# Minibinder mutants against a Streptomyces calcium-binding protein

Target sequence: MDVAAYGKDYDFYGDDAYSVVKIQRAARLTVKASPNPVKKGKALTVTGGLTRADWNTQKYAGYSGQSVKLQFRKIGTSTYTTVKTVKSASAGALKAAVTASVDGYWRWSYAGNSTTGTVKTAGTYIDVK

Starting minibinder: SNFTFTHGGVTFTMRDNVLTTPPVANLRVRRLSRDRLEITYTTRDARGRPVTRTVRIRLRRRQ

Modelled complex:
Amino acid sequence: MDVAAYGKDYDFYGDDAYSVVKIQRAARLTVKASPNPVKKGKALTVTGGLTRADWNTQKYAGYSGQSVKLQFRKIGTSTYTTVKTVKSASAGALKAAVTASVDGYWRWSYAGNSTTGTVKTAGTYIDVK
Amino acid sequence: SNFTFTHGGVTFTMRDNVLTTPPVANLRVRRLSRDRLEITYTTRDARGRPVTRTVRIRLRRRQ
Repeated sequence: MDVAAYGKDYDFYGDDAYSVVKIQRAARLTVKASPNPVKKGKALTVTGGLTRADWNTQKYAGYSGQSVKLQFRKIGTSTYTTVKTVKSASAGALKAAVTASVDGYWRWSYAGNSTTGTVKTAGTYIDVK
Repeated sequence: SNFTFTHGGVTFTMRDNVLTTPPVANLRVRRLSRDRLEITYTTRDARGRPVTRTVRIRLRRRQ
């Protein structure tokens, strides 16, 4: 039972009915937040890029039209909360503006879809004055 | 995930029967037995030339 792919999306189902193998493209995310430090109550811009494996070019390519969560955790805590959800734009670009409140970590989190894997960035620290 | 492996400089992840692949070309996955898969894929070498590689993996977890 074979599956062949020539630069296209595909799923694989192998073995008797007890084992299904699905195939996803790996995704990558980046994050940048500025200014740092930022004055409390002032705007903070969080940017990034969502890419995924492109089997035609054999490189990571921008992945547009995808919902990506902007998440935040206060310094000293471990749980992220979702502050905004944005759609990735041309070339996978991500951008959101938020109001600076307290010190903490910002990240992008992408849940994936049937053909593309999940990925999150590390948190990027923002010092609020 | 159930396991991650690297072959030919390419890192694959198997999680709950989902194989996540980095940028490779001509990906082919073939079932060899109840618990064995064969993965064939093409990457580029340092000179940009295509190189086709084959790796065989187990689907079962190790205790």

All structures and binding outcomes here were predicted by computation, with no experimental measurements behind them.

## 1. V18I and T21I

Set against the starting design, the V18I/T21I mutant was predicted to bind far better. Both positions lay in the binder's third strand. I18, like the valine before it, rested against target K22 and Q24. I21 kept the backbone hydrogen bonds to target Q24 and A26, hydrogen-bonded to target W55 through its backbone, and added side-chain packing against that tryptophan. Elsewhere, binder F5, P22 and R60 gained contacts with target Y10, W55 and D11, respectively.

Isoleucine is β-branched like threonine but entirely nonpolar, so it plausibly suited both the strand and the aromatic neighbour, although neither mutation was tested alone. This mutant became the parent sequence.

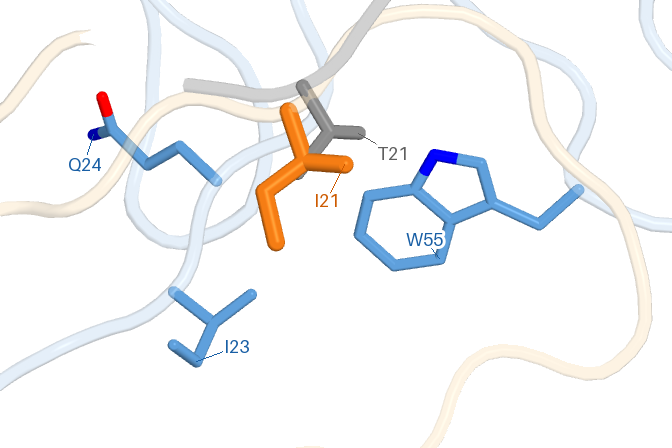
T21I near target I23, Q24 and W55, with the old binder laid onto the new pose, the old side chain gray, the new one orange and target residues blue. Throughout, dashed lines are the polar contacts of just the one model drawn; the text goes by what most predictions agree on, which may be fewer bonds.

## 2. P22D and R28S

The predicted effect of P22D with R28S was weaker binding. In the loop after the third strand, D22 kept the proline's backbone hydrogen bond to target W55 and added a hydrogen bond to target Y60. Position 28, in the fourth strand, made no lasting contact as either residue. Binder V24 gained contact with target W55, while binder I18 lost its contact with target K22. Removing the proline ring may have loosened the loop. The parent sequence was kept.

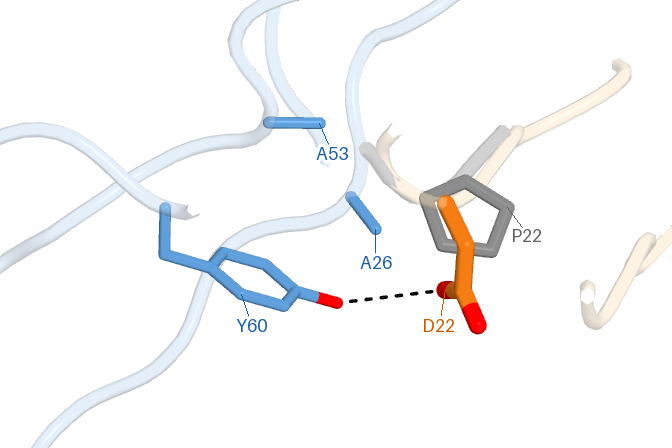
P22D with target A26, A53 and Y60.

## 3. R61I

With R61I, predicted affinity was maintained. Arginine and isoleucine at this sixth-strand position both lay against target Y18, suggesting that the contact needed only a hydrocarbon surface. The mutation was not carried forward.

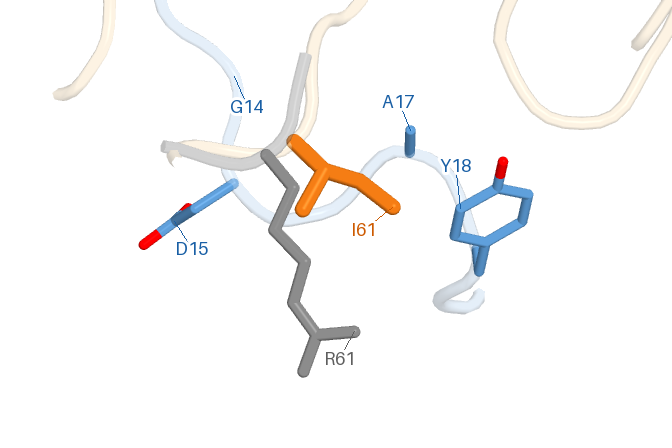
R61I with target G14, D15, A17 and Y18.

## 4. P22L and P23D

Following P22L and P23D, the binder was expected to bind much less tightly, and it could not be placed reliably on the target. In the parent sequence, P22 hydrogen-bonded to target W55 through its backbone, and P23 nestled among target A53, Q58, K59 and Y60. Losing both prolines probably freed the loop, and aspartate may have been a poor substitute for a nonpolar ring. Both mutations were dropped.

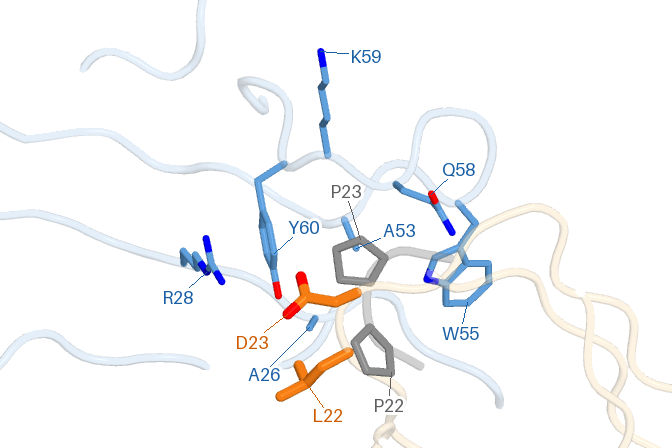
P22L and P23D with target A26, R28, A53, W55, Q58, K59 and Y60.

## 5. P22W and T52Y

The P22W/T52Y mutant fell far short of the parent sequence in predicted binding, and its placement was uncertain. Binder T52, in the sixth strand, had made no persistent target contact. The loss of the loop proline was again a plausible cause, but T52Y could not be excluded. Neither was kept.

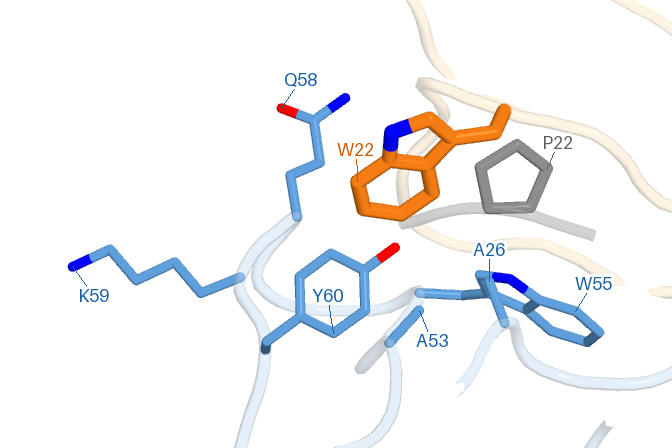
P22W with target A26, A53, W55, Q58, K59 and Y60.

## 6. P22D

Compared with the parent sequence, P22D alone was predicted to be inferior. D22 again hydrogen-bonded to target W55 and Y60, and binder I18 again lost contact with target K22. Binder S1 gained contact with target G14, and binder H7 and T54 with target K8, without making up the difference. P22D was thus enough to lower predicted binding without R28S, and it was discarded.

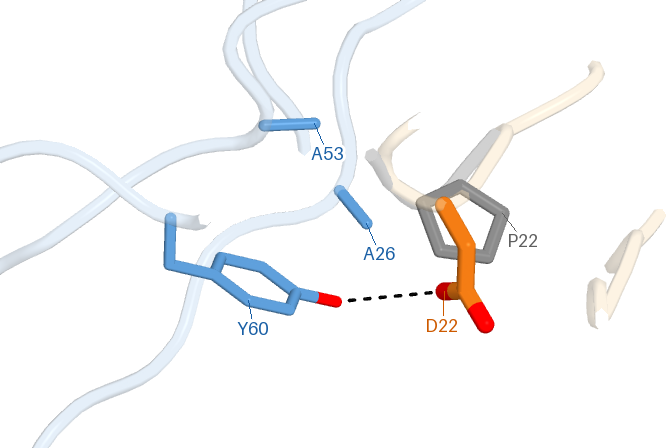
P22D with target A26, A53 and Y60.

## 7. P22A

P22A was predicted to make binding much weaker. The backbone hydrogen bond to target W55 survived, and binder H7 gained contacts with target K8 and Y10, as did binder T54 with K8. Once more, binder I18 lost contact with target K22. Since even a small, neutral replacement fared badly, proline's restraint on the backbone seemed to matter, although the contacts did not explain the size of the drop. P22 stayed.

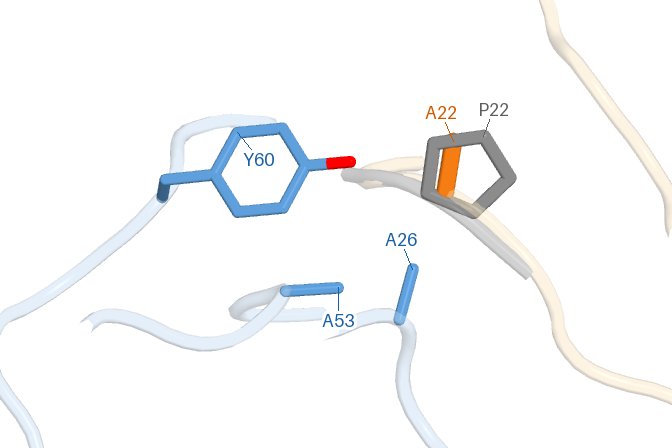
P22A with target A26, A53 and Y60.

## 8. R62H

R62H left predicted affinity about the same. Near the binder's C-terminus, arginine had only grazed target Y13, G14 and D15. Histidine settled against Y13 and formed a backbone hydrogen bond with G14, but these contacts on a presumably mobile tail brought no clear benefit. The parent sequence was unchanged.

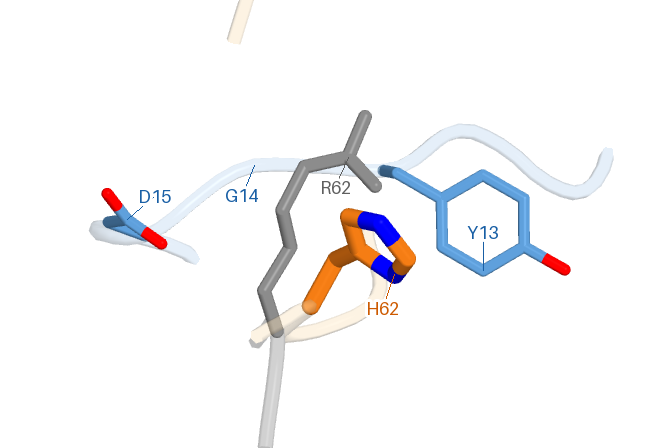
R62H with target Y13, G14 and D15.

## 9. P22K and R56A

After P22K and R56A, the binder was expected to hold the target far less tightly, and no dependable pose emerged. Binder R56, in the sixth strand, had only brushed target K8, D9 and Y10. The result fitted the other replacements of P22, though R56A may have contributed. Both were dropped.

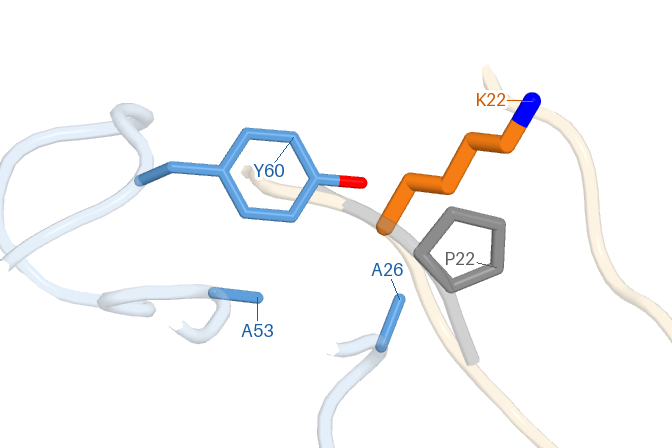
P22K with target A26, A53 and Y60.

## 10. N26K

The N26K mutant performed like the parent sequence in the prediction. Both side chains at this loop position made only marginal contact with target W55, so the added charge apparently found little to do. N26 was retained.

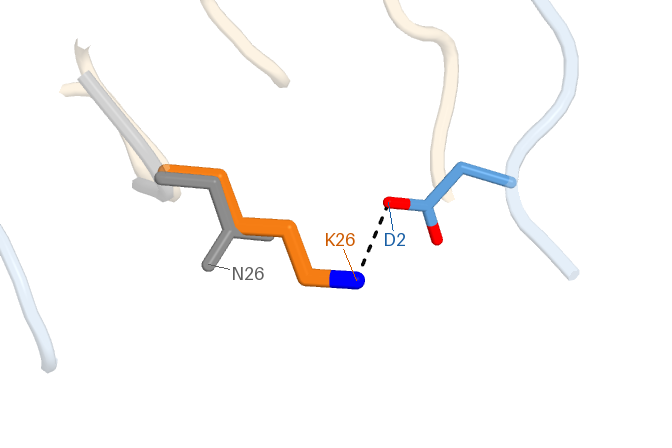
N26K with target D2.

## 11. I57L

Set beside the parent sequence, I57L was indistinguishable in predicted binding. In the sixth strand, isoleucine had lain against target F12, and leucine reached both F12 and Y10. This aromatic patch seemed to accept either aliphatic shape, and the mutation was not adopted.

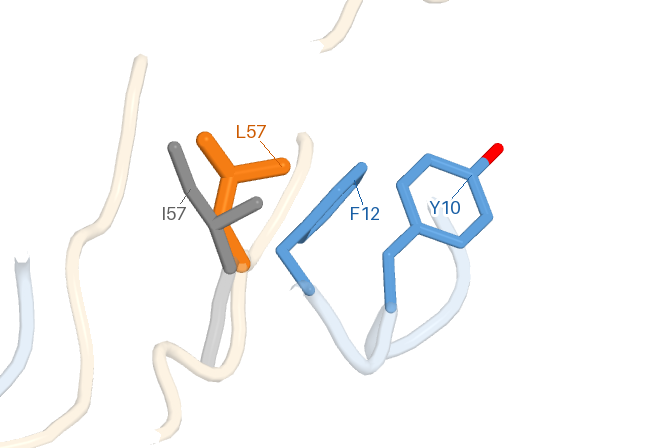
I57L with target Y10 and F12.

## 12. R44S and R58W

R44S with R58W was expected to make binding neither stronger nor weaker. In the fifth strand, S44 hydrogen-bonded to target Q58, which arginine had scarcely reached. In the sixth, R58 had formed backbone hydrogen bonds with target Y10 and F12 and a salt bridge with target D11, whereas W58 lay against target Y6 in a shifted pose. Binder R62 also reached Y6, while binder F5 lost target Y10 and binder R60 lost target D11. Gains and losses may have cancelled, and neither mutation was kept.

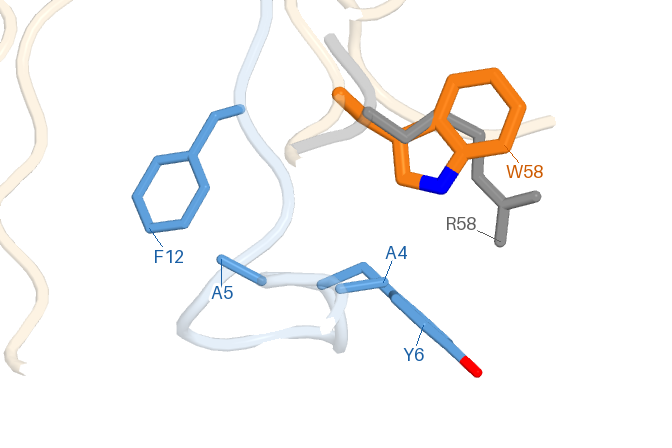
R58W with target A4, A5, Y6 and F12, the old binder laid onto the new pose.

## 13. L37K

With L37K, predicted affinity worsened. Lysine at this fifth-strand position still touched target V21, as leucine had, but probably brought charge into a spot better suited to a hydrophobic residue. Binder R31 lost its hydrogen bond to the backbone of target S19, while binder R53 gained contact with target A5. L37 stayed.

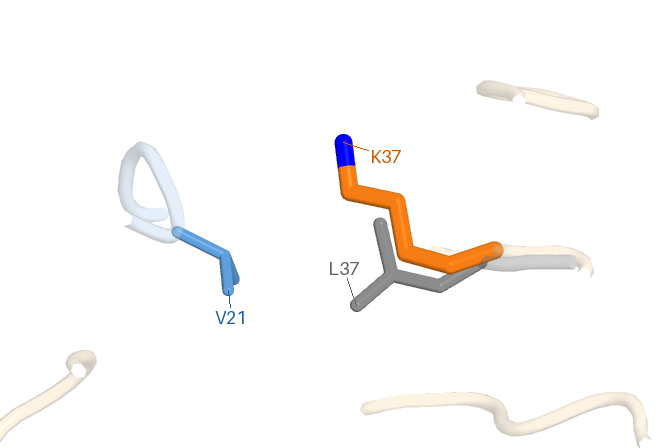
L37K with target V21.

## 14. R34Y

Following R34Y, the binder was expected to bind about as tightly as before. Both residues at this loop position leaned on target Y18, and an aromatic ring apparently offered no advantage over arginine's long side chain. The parent sequence was kept.

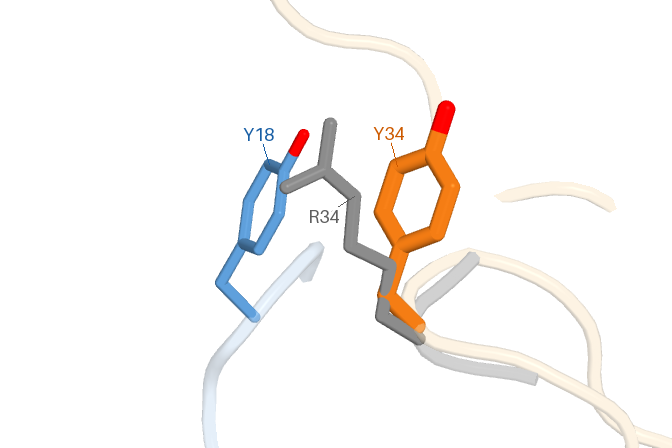
R34Y with target Y18.

## 15. V24A

The V24A mutant outperformed the parent sequence in predicted binding. Valine, just after the binder's two loop prolines, had only skimmed target D54, W55, N56 and Q58. Alanine formed backbone hydrogen bonds with D54, N56 and Q58, and binder N26 and L27 gained backbone hydrogen bonds with target W55. Binder H7 also reached target K8, while binder L19, A25 and R31 lost contacts with target I23, Q58 and S19, respectively.

The smaller side chain probably let the two backbones approach closely enough to bond. This mutant became the new parent sequence.

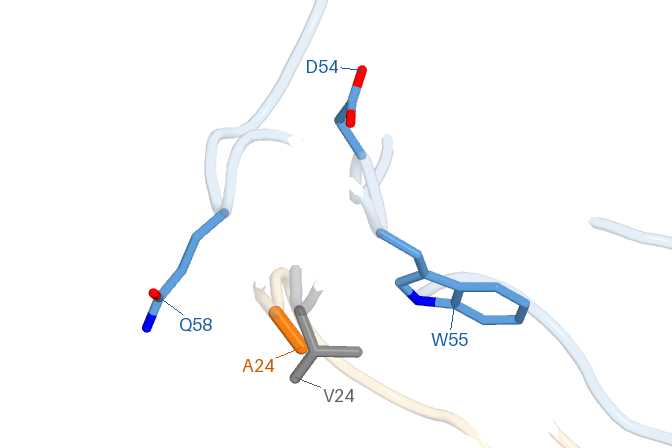
V24A with target D54, W55 and Q58.

## 16. S1E

Against the new parent sequence, S1E was predicted to be far inferior. The N-terminal serine had lightly touched target Y13 and G14, whereas glutamate held no stable contact and the pose moved. Binder F3 and F5 lost their packing against target F12, and F5 also left target Y10. Binder R28 and L37 instead met target Y6 and F12, respectively. Repulsion from nearby target aspartates such as D15 was a possible cause, though the contacts did not establish it. S1 was retained.

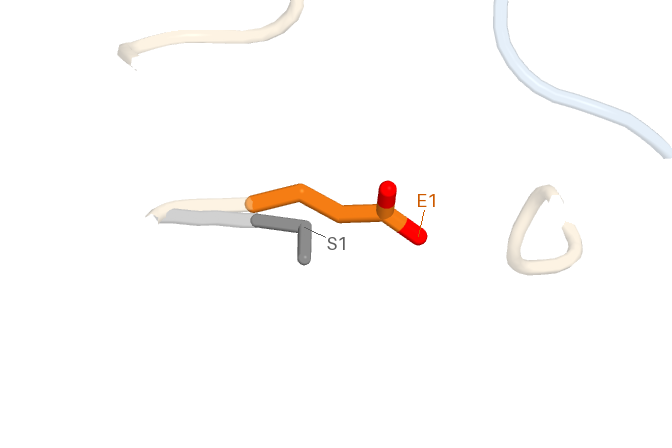
S1E, with the old binder laid onto the new pose and no target residue close enough to be drawn.

## 17. A24H and R56Y

The predicted effect of A24H with R56Y was much weaker binding, and the complex could not be modelled with confidence. Histidine may have crowded the close backbone approach of binder A24 to target D54, N56 and Q58. Binder R56 by now formed backbone hydrogen bonds with target K8 and Y10 and a salt bridge with target D9, an ionic pairing that tyrosine could not supply. Either mutation could have been responsible, and both were dropped.

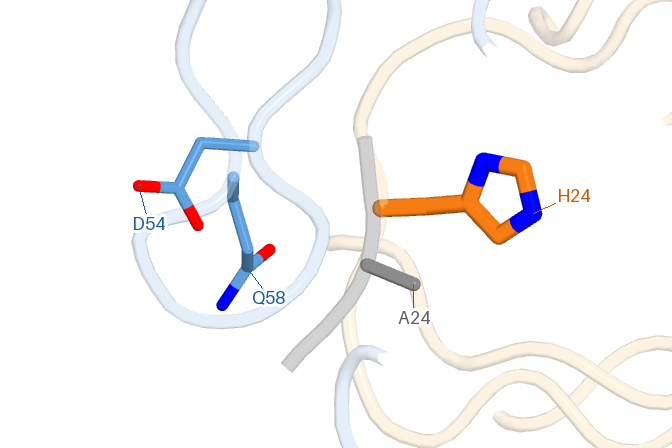
A24H with target D54 and Q58.

## The best design and what the predictions favored

The best design was mutant 15, carrying V18I, T21I and V24A. It was predicted to bind far better than the starting design, with a confidently modelled interface.

Final sequence: SNFTFTHGGVTFTMRDNILTIPPAANLRVRRLSRDRLEITYTTRDARGRPVTRTVRIRLRRRQ

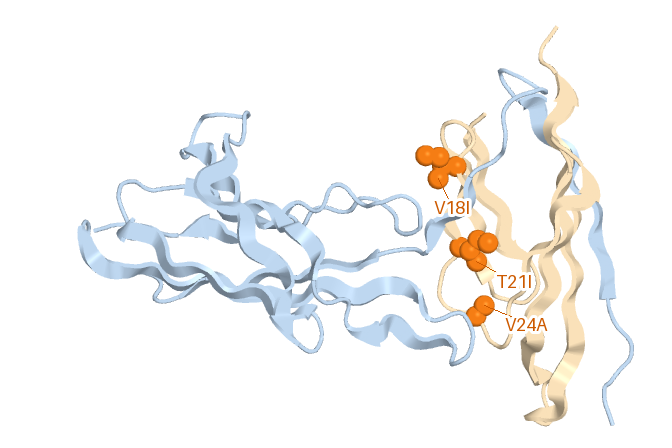
The whole final complex, with the target pale blue, the binder pale orange and the side chains that differ from the start as orange spheres.

The predictions favored a binder that paired its backbone with two target segments. Binder N17, L19 and I21 ran along target K22 to A26, and isoleucines at 18 and 21 were favored as a pair. The binder's sixth strand followed target Y6 to G14, with R56 and R60 forming salt bridges to target D9 and D11.

Around target W55, the preferred binder loop had proline at 22, where every mutant with a replacement fared worse, and a small residue at 24. Binder P23 filled the site beside target Y60, though it was never changed alone. Hydrophobic side chains covered the target's nonpolar patches: binder F3, F5 and I57 at target F12, and binder L37 at target V21 and I23.

Binder positions 26, 34, 57, 61 and 62 tolerated the substitutions tried, without gain. The predictions argued against replacing P22, putting lysine at 37 or glutamate at 1 and, less certainly, adding bulk at 24.